User: A phenylalanine on one helix stands out in this site on a bacterial response regulator, among aliphatic and charged neighbours. What can mutations in an 88-residue minibinder teach about it?

Target: MRKSKQRTVLVVDDEEFIGSILKRMLESVGHSVVVCSSSVEALAVSRTVEPELVISDFNLPGYQDGVDLCLAIRQAANRNVPAIIISGQTNNARKSQQNGFAFLGKPLKKMQLLNLVDNCLNYSAPVG

Starting binder: DDDDDDFYDALLRFASYFQYVFKKLFRKYRRNGGVDEEEFESFMEEFLSILEEILKEFGGSDPETSEFLELFRRRMRRRWERFKRENQ

In silico complex, binder last:
Amino acid sequence: MRKSKQRTVLVVDDEEFIGSILKRMLESVGHSVVVCSSSVEALAVSRTVEPELVISDFNLPGYQDGVDLCLAIRQAANRNVPAIIISGQTNNARKSQQNGFAFLGKPLKKMQLLNLVDNCLNYSAPVG
Amino acid sequence: DDDDDDFYDALLRFASYFQYVFKKLFRKYRRNGGVDEEEFESFMEEFLSILEEILKEFGGSDPETSEFLELFRRRMRRRWERFKRENQ
């Protein structure tokens, strides 16, 4: 099936198995996906990949959580990079949403994730 | 399609359950001040069996099943070794 438009998505999860599943799902609908396993790696990679969307687990190794990471990526890019924060703990939704990021609770469902990805990618083009 | 959605949904449920159990084991080992390699091996075998069932029920032809299971086993081992280093 031909894809006429490809978007670049950065996936951040320290569980490489989960990152692989997300990569396969997003590539199946035509996106380009880079997977990172730590906040330090993800921030560094974001400078060259220039993602149009970040999907990050809330819990990451080190001192930064996924919301902190996505804020750092937004600051480094000097633009509003949309993000989806994933967590098994629903109380993390508040911090995510207060910073303008979407939230999905685990366990994820394919269509729920893909629909939210489409919404975020459309919303990330402010200023027409 | 519905079958493709069911496959990824099954994998995602498996991944969430794996993370939940993995965190419980790590919390237990941190509290006890040591690691139980036999318990970890039993945990790994249980989850590989579940993953194998998911792949057989939903994943198409079988030529990639054993390679995917081996990749999963290596990633679980790597994550376990990282946990031990970080909690020494």
């Amino acid at each position: 099936m031909r894809k006429s438009k490809q978007r670049t998505v950065l996936v951040v999860d320290d569980e490489e198995f989960i990152g692989s599943i997300l990569k396969r799902m997003l590539e199946s609908v035509g996106h380009s996906v880079v997977v990172c396993s730590s906040s330090v790696e993800a921030l560094a990679v974001s400078r060259t990949v220039e993602p149009e969307l970040v999907i990050s687990d809330f819990n990451l190794p080190g001192y930064q959580d996924g919301v902190d990471l996505c804020l750092a990526i937004r600051q480094a890019a000097n633009r509003n990079v949309p993000a989806i924060i994933i967590s098994g703990q629903t109380n993390n939704a508040r911090k995510s949403q207060q910073n303008g990021f979407a939230f999905l609770g685990k366990p994820l469902k394919k269509m729920q994730l893909l629909n939210l990805v489409d919404n975020c990618l459309n919303y990330s083009a402010p200023v027409g | 399609d519905d079958d493709d959605d069911d496959f990824y949904d099954a994998l995602l449920r498996f991944a969430s359950y794996f993370q939940y159990v993995f965190k419980k084991l790590f919390r237990k080992y941190r509290r006890n001040g040591g690691v139980d390699e036999e318990e970890f091996e039993s945990f790994m075998e249980e989850f590989l069996s579940i993953l194998e069932e998911i792949l057989k029920e939903f994943g198409g032809s079988d030529p990639e099943t054993s390679e995917f299971l081996e990749l999963f086993r290596r990633r679980m081992r790597r994550r376990w070794e990282r946990f031990k280093r970080e909690n020494q």

Expert: That residue is the target's F17. All structures and binding effects here are computed, not measured. Each trial mutates the reference, meaning the best binder so far.

User: What does L12Q do? The binder's L12, on helix 1, rests against target I21, M25, L108 and K109.

Expert: It is expected to give a much weaker binder, with no reliable placement on the target. In this design, a polar amide probably substitutes poorly for leucine against that largely hydrophobic patch.

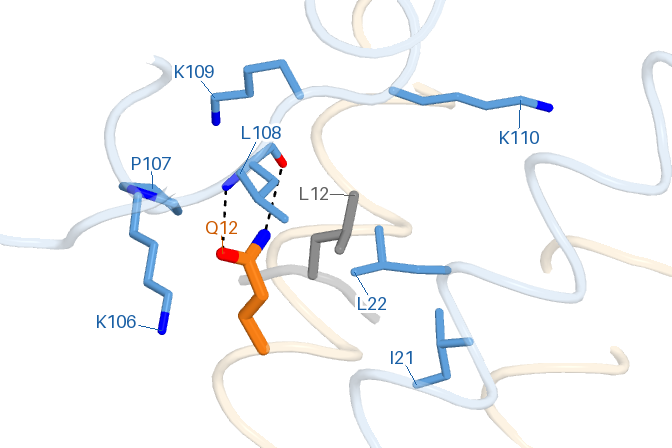
L12Q near target I21, L108 and K109, with the old side chain gray, the new one orange and target residues blue. Dashes in these pictures mark polar contacts in a single prediction; only those that persist from model to model count as bonds in the text.

User: And S16T, F18Y and F72Y together? S16 touches target P107, F18 touches E15, and F72, on helix 3, meets F17.

Expert: They are predicted to weaken binding. The pose becomes uncertain, so contacts cannot single out a cause.

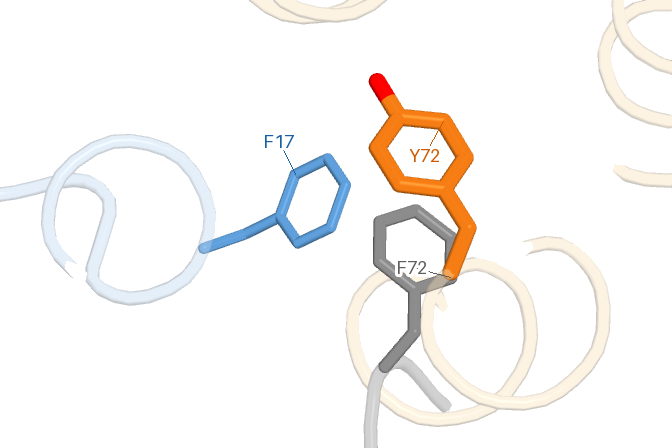
F72Y beside target F17.

User: What about D4E, D9A and F18V? On the target, D4 forms a salt bridge with K110, D9 touches K109 and hydrogen-bonds to K110's backbone, and F18 meets E15.

Expert: The modelled interaction gets much weaker, with no dependable pose. Alanine cannot make D9's hydrogen bond, but any of these mutations could contribute.

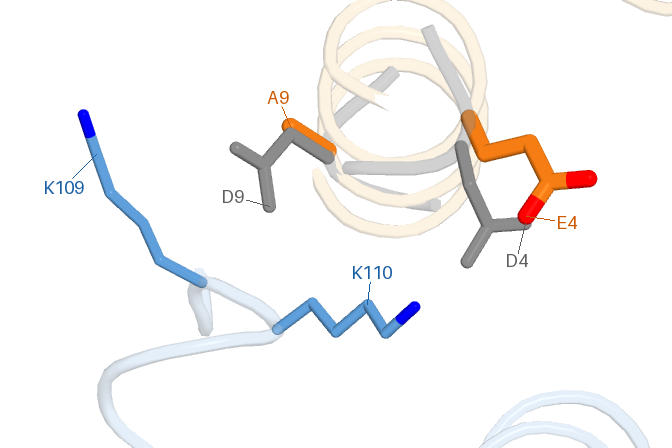
D9A and D4E near target K109 and K110, overlaid on the earlier design's pose.

User: F68 on helix 3 lies against target F17 and R24. How does F68L fare?

Expert: It is predicted to be neutral, and the reference stays. Leucine only grazes those residues, suggesting that close aromatic contact here is dispensable.

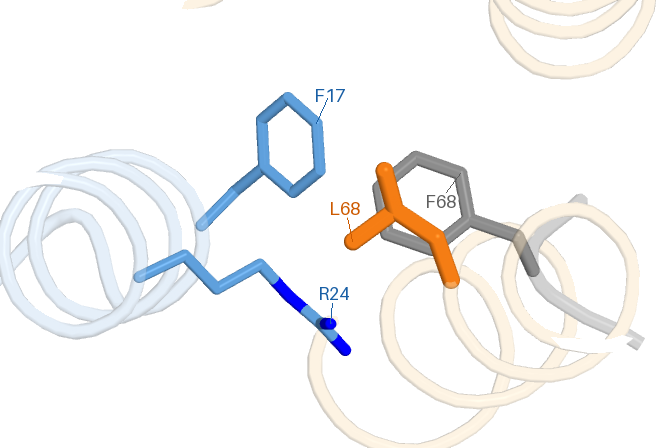
F68L beside target F17 and R24.

User: What of L11E, S16V and K23Y? L11 contacts target I21, S16 contacts P107, and K23 just brushes N59.

Expert: The combination is predicted to be strongly deleterious, and its placement is unclear. A charge against hydrophobic I21 is a plausible cause, though it is not tested alone.

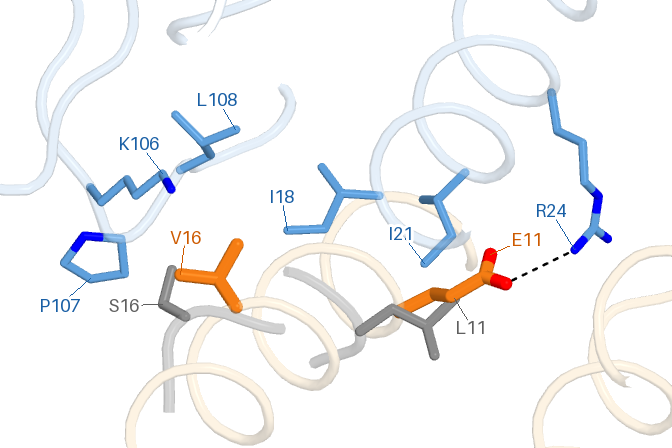
S16V and L11E near target I21 and P107.

User: And D4E, Y8I and R79K? D4 pairs with target K110, Y8 covers R24, M25 and K110, and R79 bridges to D14 and E15.

Expert: This variant is expected to be a weaker binder. E4 keeps its salt bridge, but I8 reaches only K110 and K79 only E15. Binder L12 also loses target M25, and Q19 loses I18. The reduced coverage may explain the result.

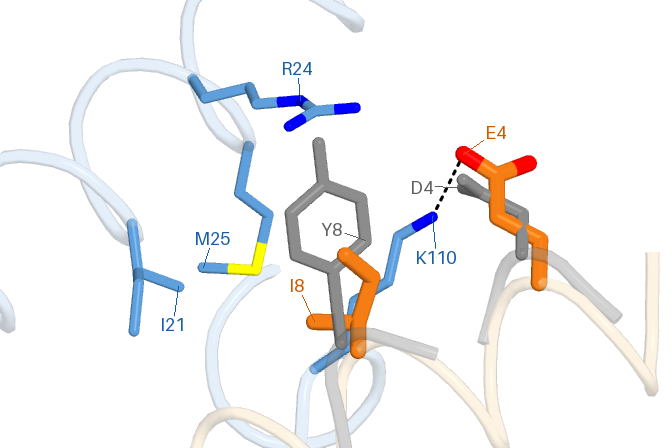
Y8I and D4E near target R24, M25 and K110.

User: What about just D9A and F18V, changing the contacts with target K109, K110 and E15?

Expert: The pair is predicted to weaken binding sharply, again without a trustworthy pose. D4E is thus unnecessary for such a drop, though these two mutations remain unseparated.

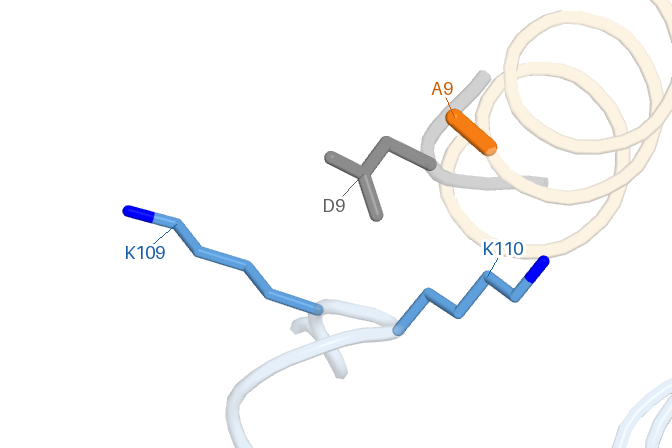
D9A beside target K109 and K110.

User: How about D5E, Y8R and A15M? On the target, D5 bridges to K110 and touches M111, Y8 spans R24, M25 and K110, and A15 sits against F17 and I18.

Expert: The modelled interaction gets far weaker, and no pose is convincing. Arginine might be repelled by R24 and K110, or methionine might crowd F17.

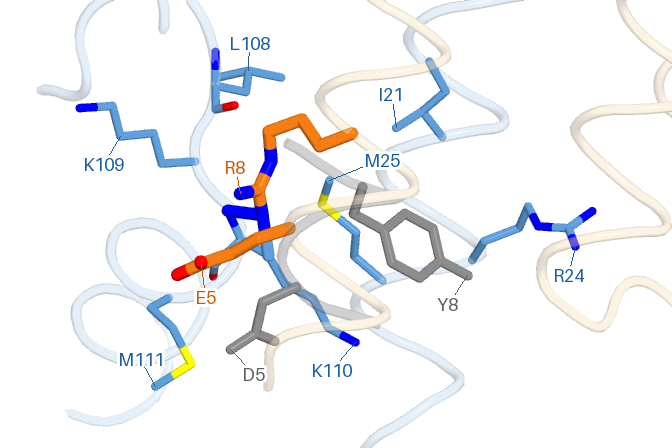
Y8R and D5E near target R24, K110 and M111.

User: Back at L12, against target I21, M25, L108 and K109, what does L12F do?

Expert: Predicted binding is essentially unchanged, so leucine stays. The ring keeps those contacts and adds L22, suggesting room for bulk but little reward.

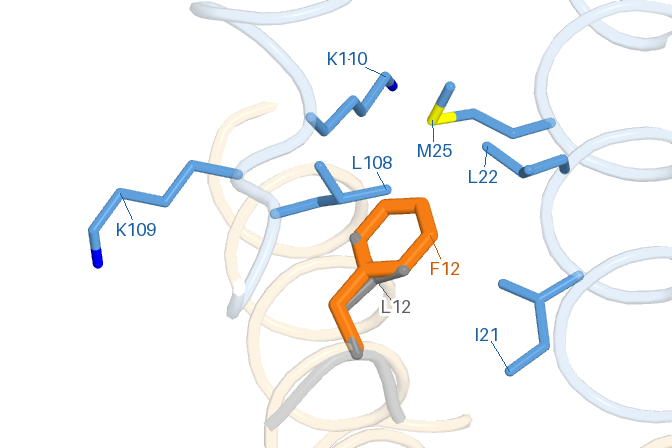
L12F near target I21, L22, M25 and L108.

User: And F18H with F72W, where the old rings touch target E15 and F17, respectively?

Expert: This is expected to be a much weaker binder, with uncertain placement. Tryptophan may be too large beside F17, but every variant changing F72 also changes F18, so the cause is unresolved.

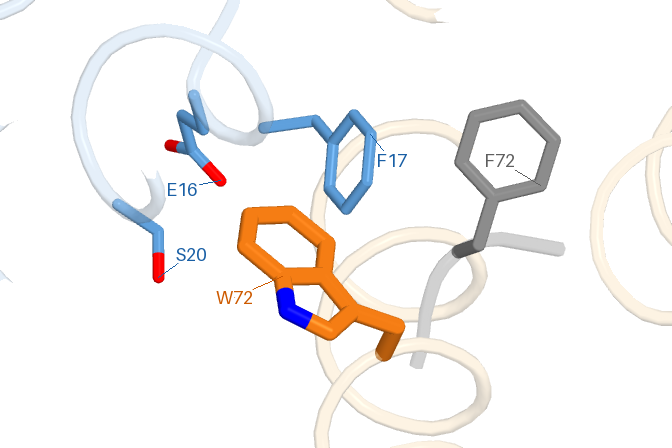
F72W near target E16, F17 and S20.

User: R75 on helix 3 salt-bridges to target E16 and hydrogen-bonds to S20. What happens with R75Q?

Expert: It is predicted to strengthen binding and becomes the reference. Glutamine touches E16 and F17 and hydrogen-bonds to F17's backbone, while binder A15 loses contact with F17. The shorter amide apparently fits well enough to outweigh the lost salt bridge.

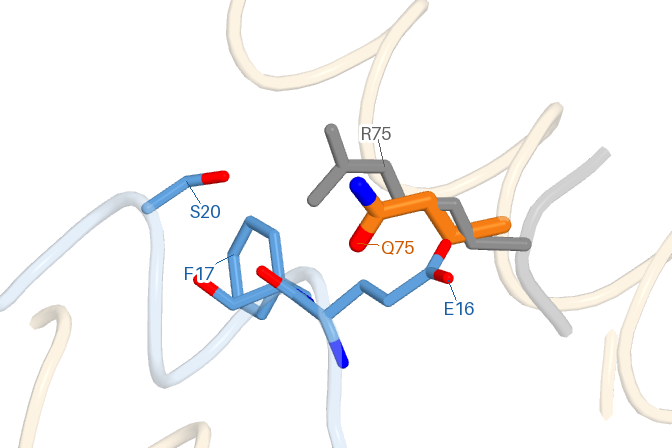
R75Q near target E16, F17 and S20.

User: E64, also on helix 3, scarcely reaches target R24. What about E64Q?

Expert: The mutation is predicted to be neutral and is not kept. Q64 lies against R24 with a hydrogen bond involving backbone, and binder A15 regains F17. Losing the attraction between opposite charges may offset these gains.

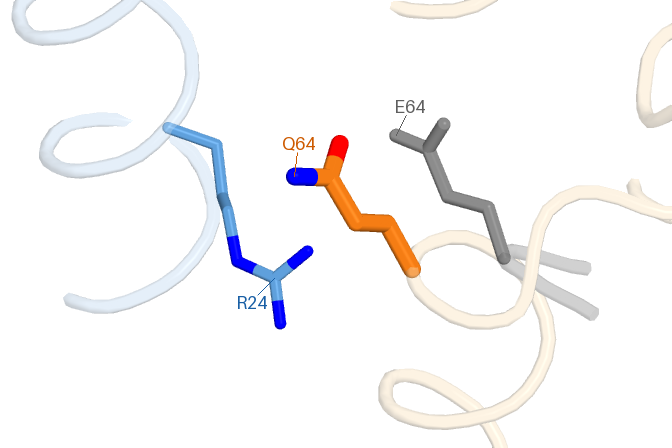
E64Q beside target R24.

User: And A15N, Y29E and M44A? A15 now touches target I18, while Y29 in a loop and M44 on helix 2 make no lasting target contact.

Expert: Together they are predicted to be beneficial, and all enter the reference. N15 meets F17, while E29 and A44 stay off the interface. Binder R74 gains a salt bridge to target E16, R13 no longer sits near like-charged K109, and Q19 loses E15 and I18. Better charge pairing may help, but no single mutation can be credited.

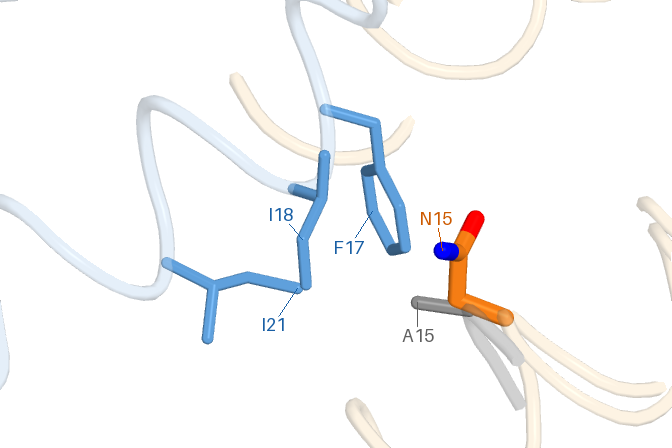
A15N near target F17, I18 and I21.

User: S42 on helix 2 has no persistent target contact. What does S42A do?

Expert: The modelled interaction is about as strong as before, so the reference stands. A42 also stays clear of the target, although Q75's hydrogen bond to target F17 disappears.

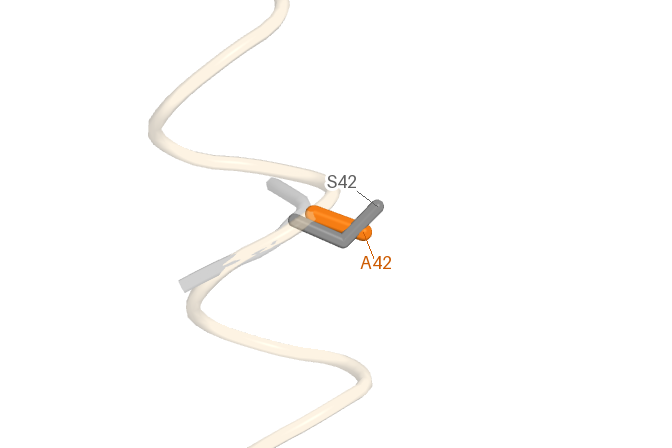
S42A, with no target residue close enough to draw.

User: What about L12Q with L71T? L12 contacts target I21, M25, L108 and K109, and L71 on helix 3 touches F17.

Expert: This is expected to be a stronger binder and becomes the reference. Q12 lies against P107 and L108 and hydrogen-bonds to L108's backbone. T71 touches E16 and hydrogen-bonds to S20. Binder D4 and D9 gain salt bridges to K110 and K109, respectively, and Y8 reaches I21. Meanwhile, D5 loses K110 and M111, and D9 loses its backbone hydrogen bond.

L12Q alone is predicted to be strongly deleterious in the starting design, so L71T or the intervening mutations probably let helix 1 settle where the amide finds a partner.

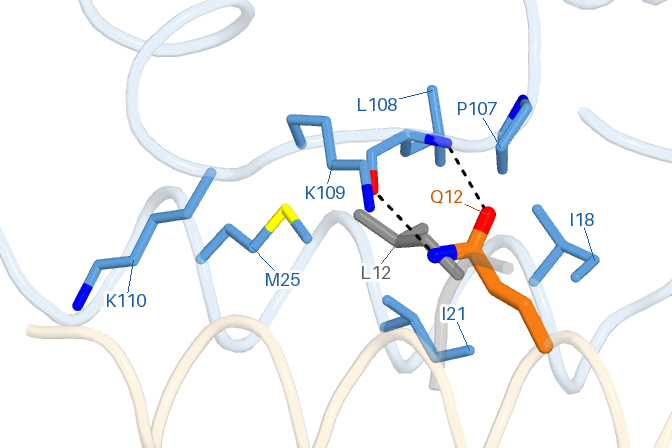
L12Q near target I21, P107 and L108.

User: And V21D, at a helix 1 position with no stable target contact?

Expert: It is predicted to weaken binding and is dropped. D21 makes no steady contact either, so the interface offers no explanation. Aspartate may destabilize the helix.

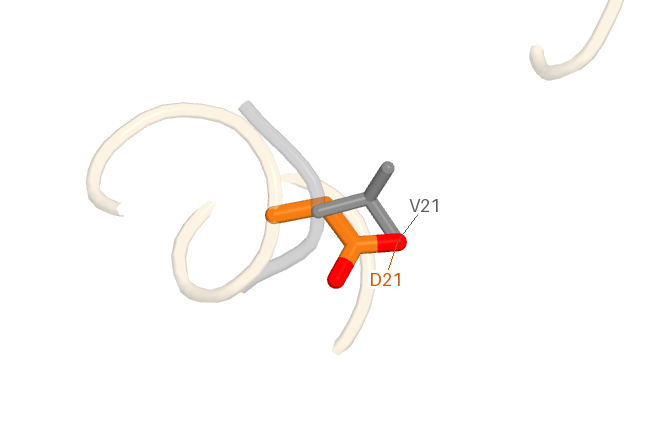
V21D, with no target residue close enough to draw.

User: Which design is best overall?

Expert: The one carrying L12Q, A15N, Y29E, M44A, L71T and R75Q. It is expected to be a much stronger binder than the start, and its modelled interface is confident.

Final binder: DDDDDDFYDALQRFNSYFQYVFKKLFRKERRNGGVDEEEFESFAEEFLSILEEILKEFGGSDPETSEFLETFRRQMRRRWERFKRENQ

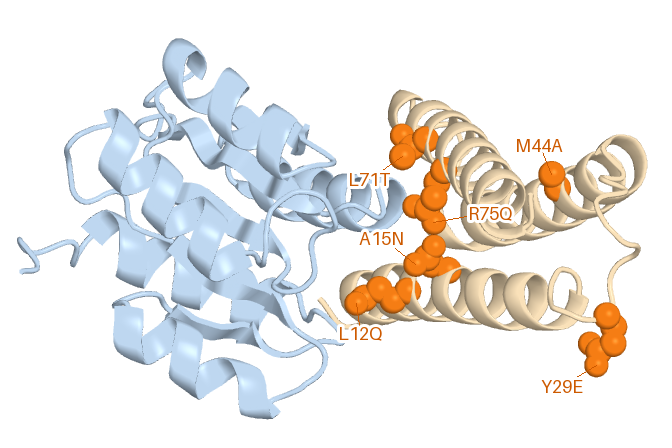
The final complex, with the target pale blue, the binder pale orange and mutated side chains as orange spheres.

User: What does this target want from a binder?

Expert: The predictions favor hydrophobic cover for target F17 and I21, chiefly from binder Y8, L11, F14, L51, F68 and F72, with leucine tolerated at 68.

Around that patch, they favor neutral hydrogen-bonding side chains. Q75 binds the backbone of target E16 and F17, T71 meets S20, and N15 and Q19 meet E15. Q12 reaches L108's backbone, but is favored only in the later design.

Complementary charges line the edge. Binder D4, D9 and E64 pair with target K110, K109 and R24, respectively, while R74 and R78 pair with E16.

The predictions argue against aspartate at 21 and glutamine at 12 in the otherwise unchanged start. More tentatively, since these mutations come only in groups, they discourage charge at 11, removing D9's carboxylate, and replacing Y8, F18 or F72.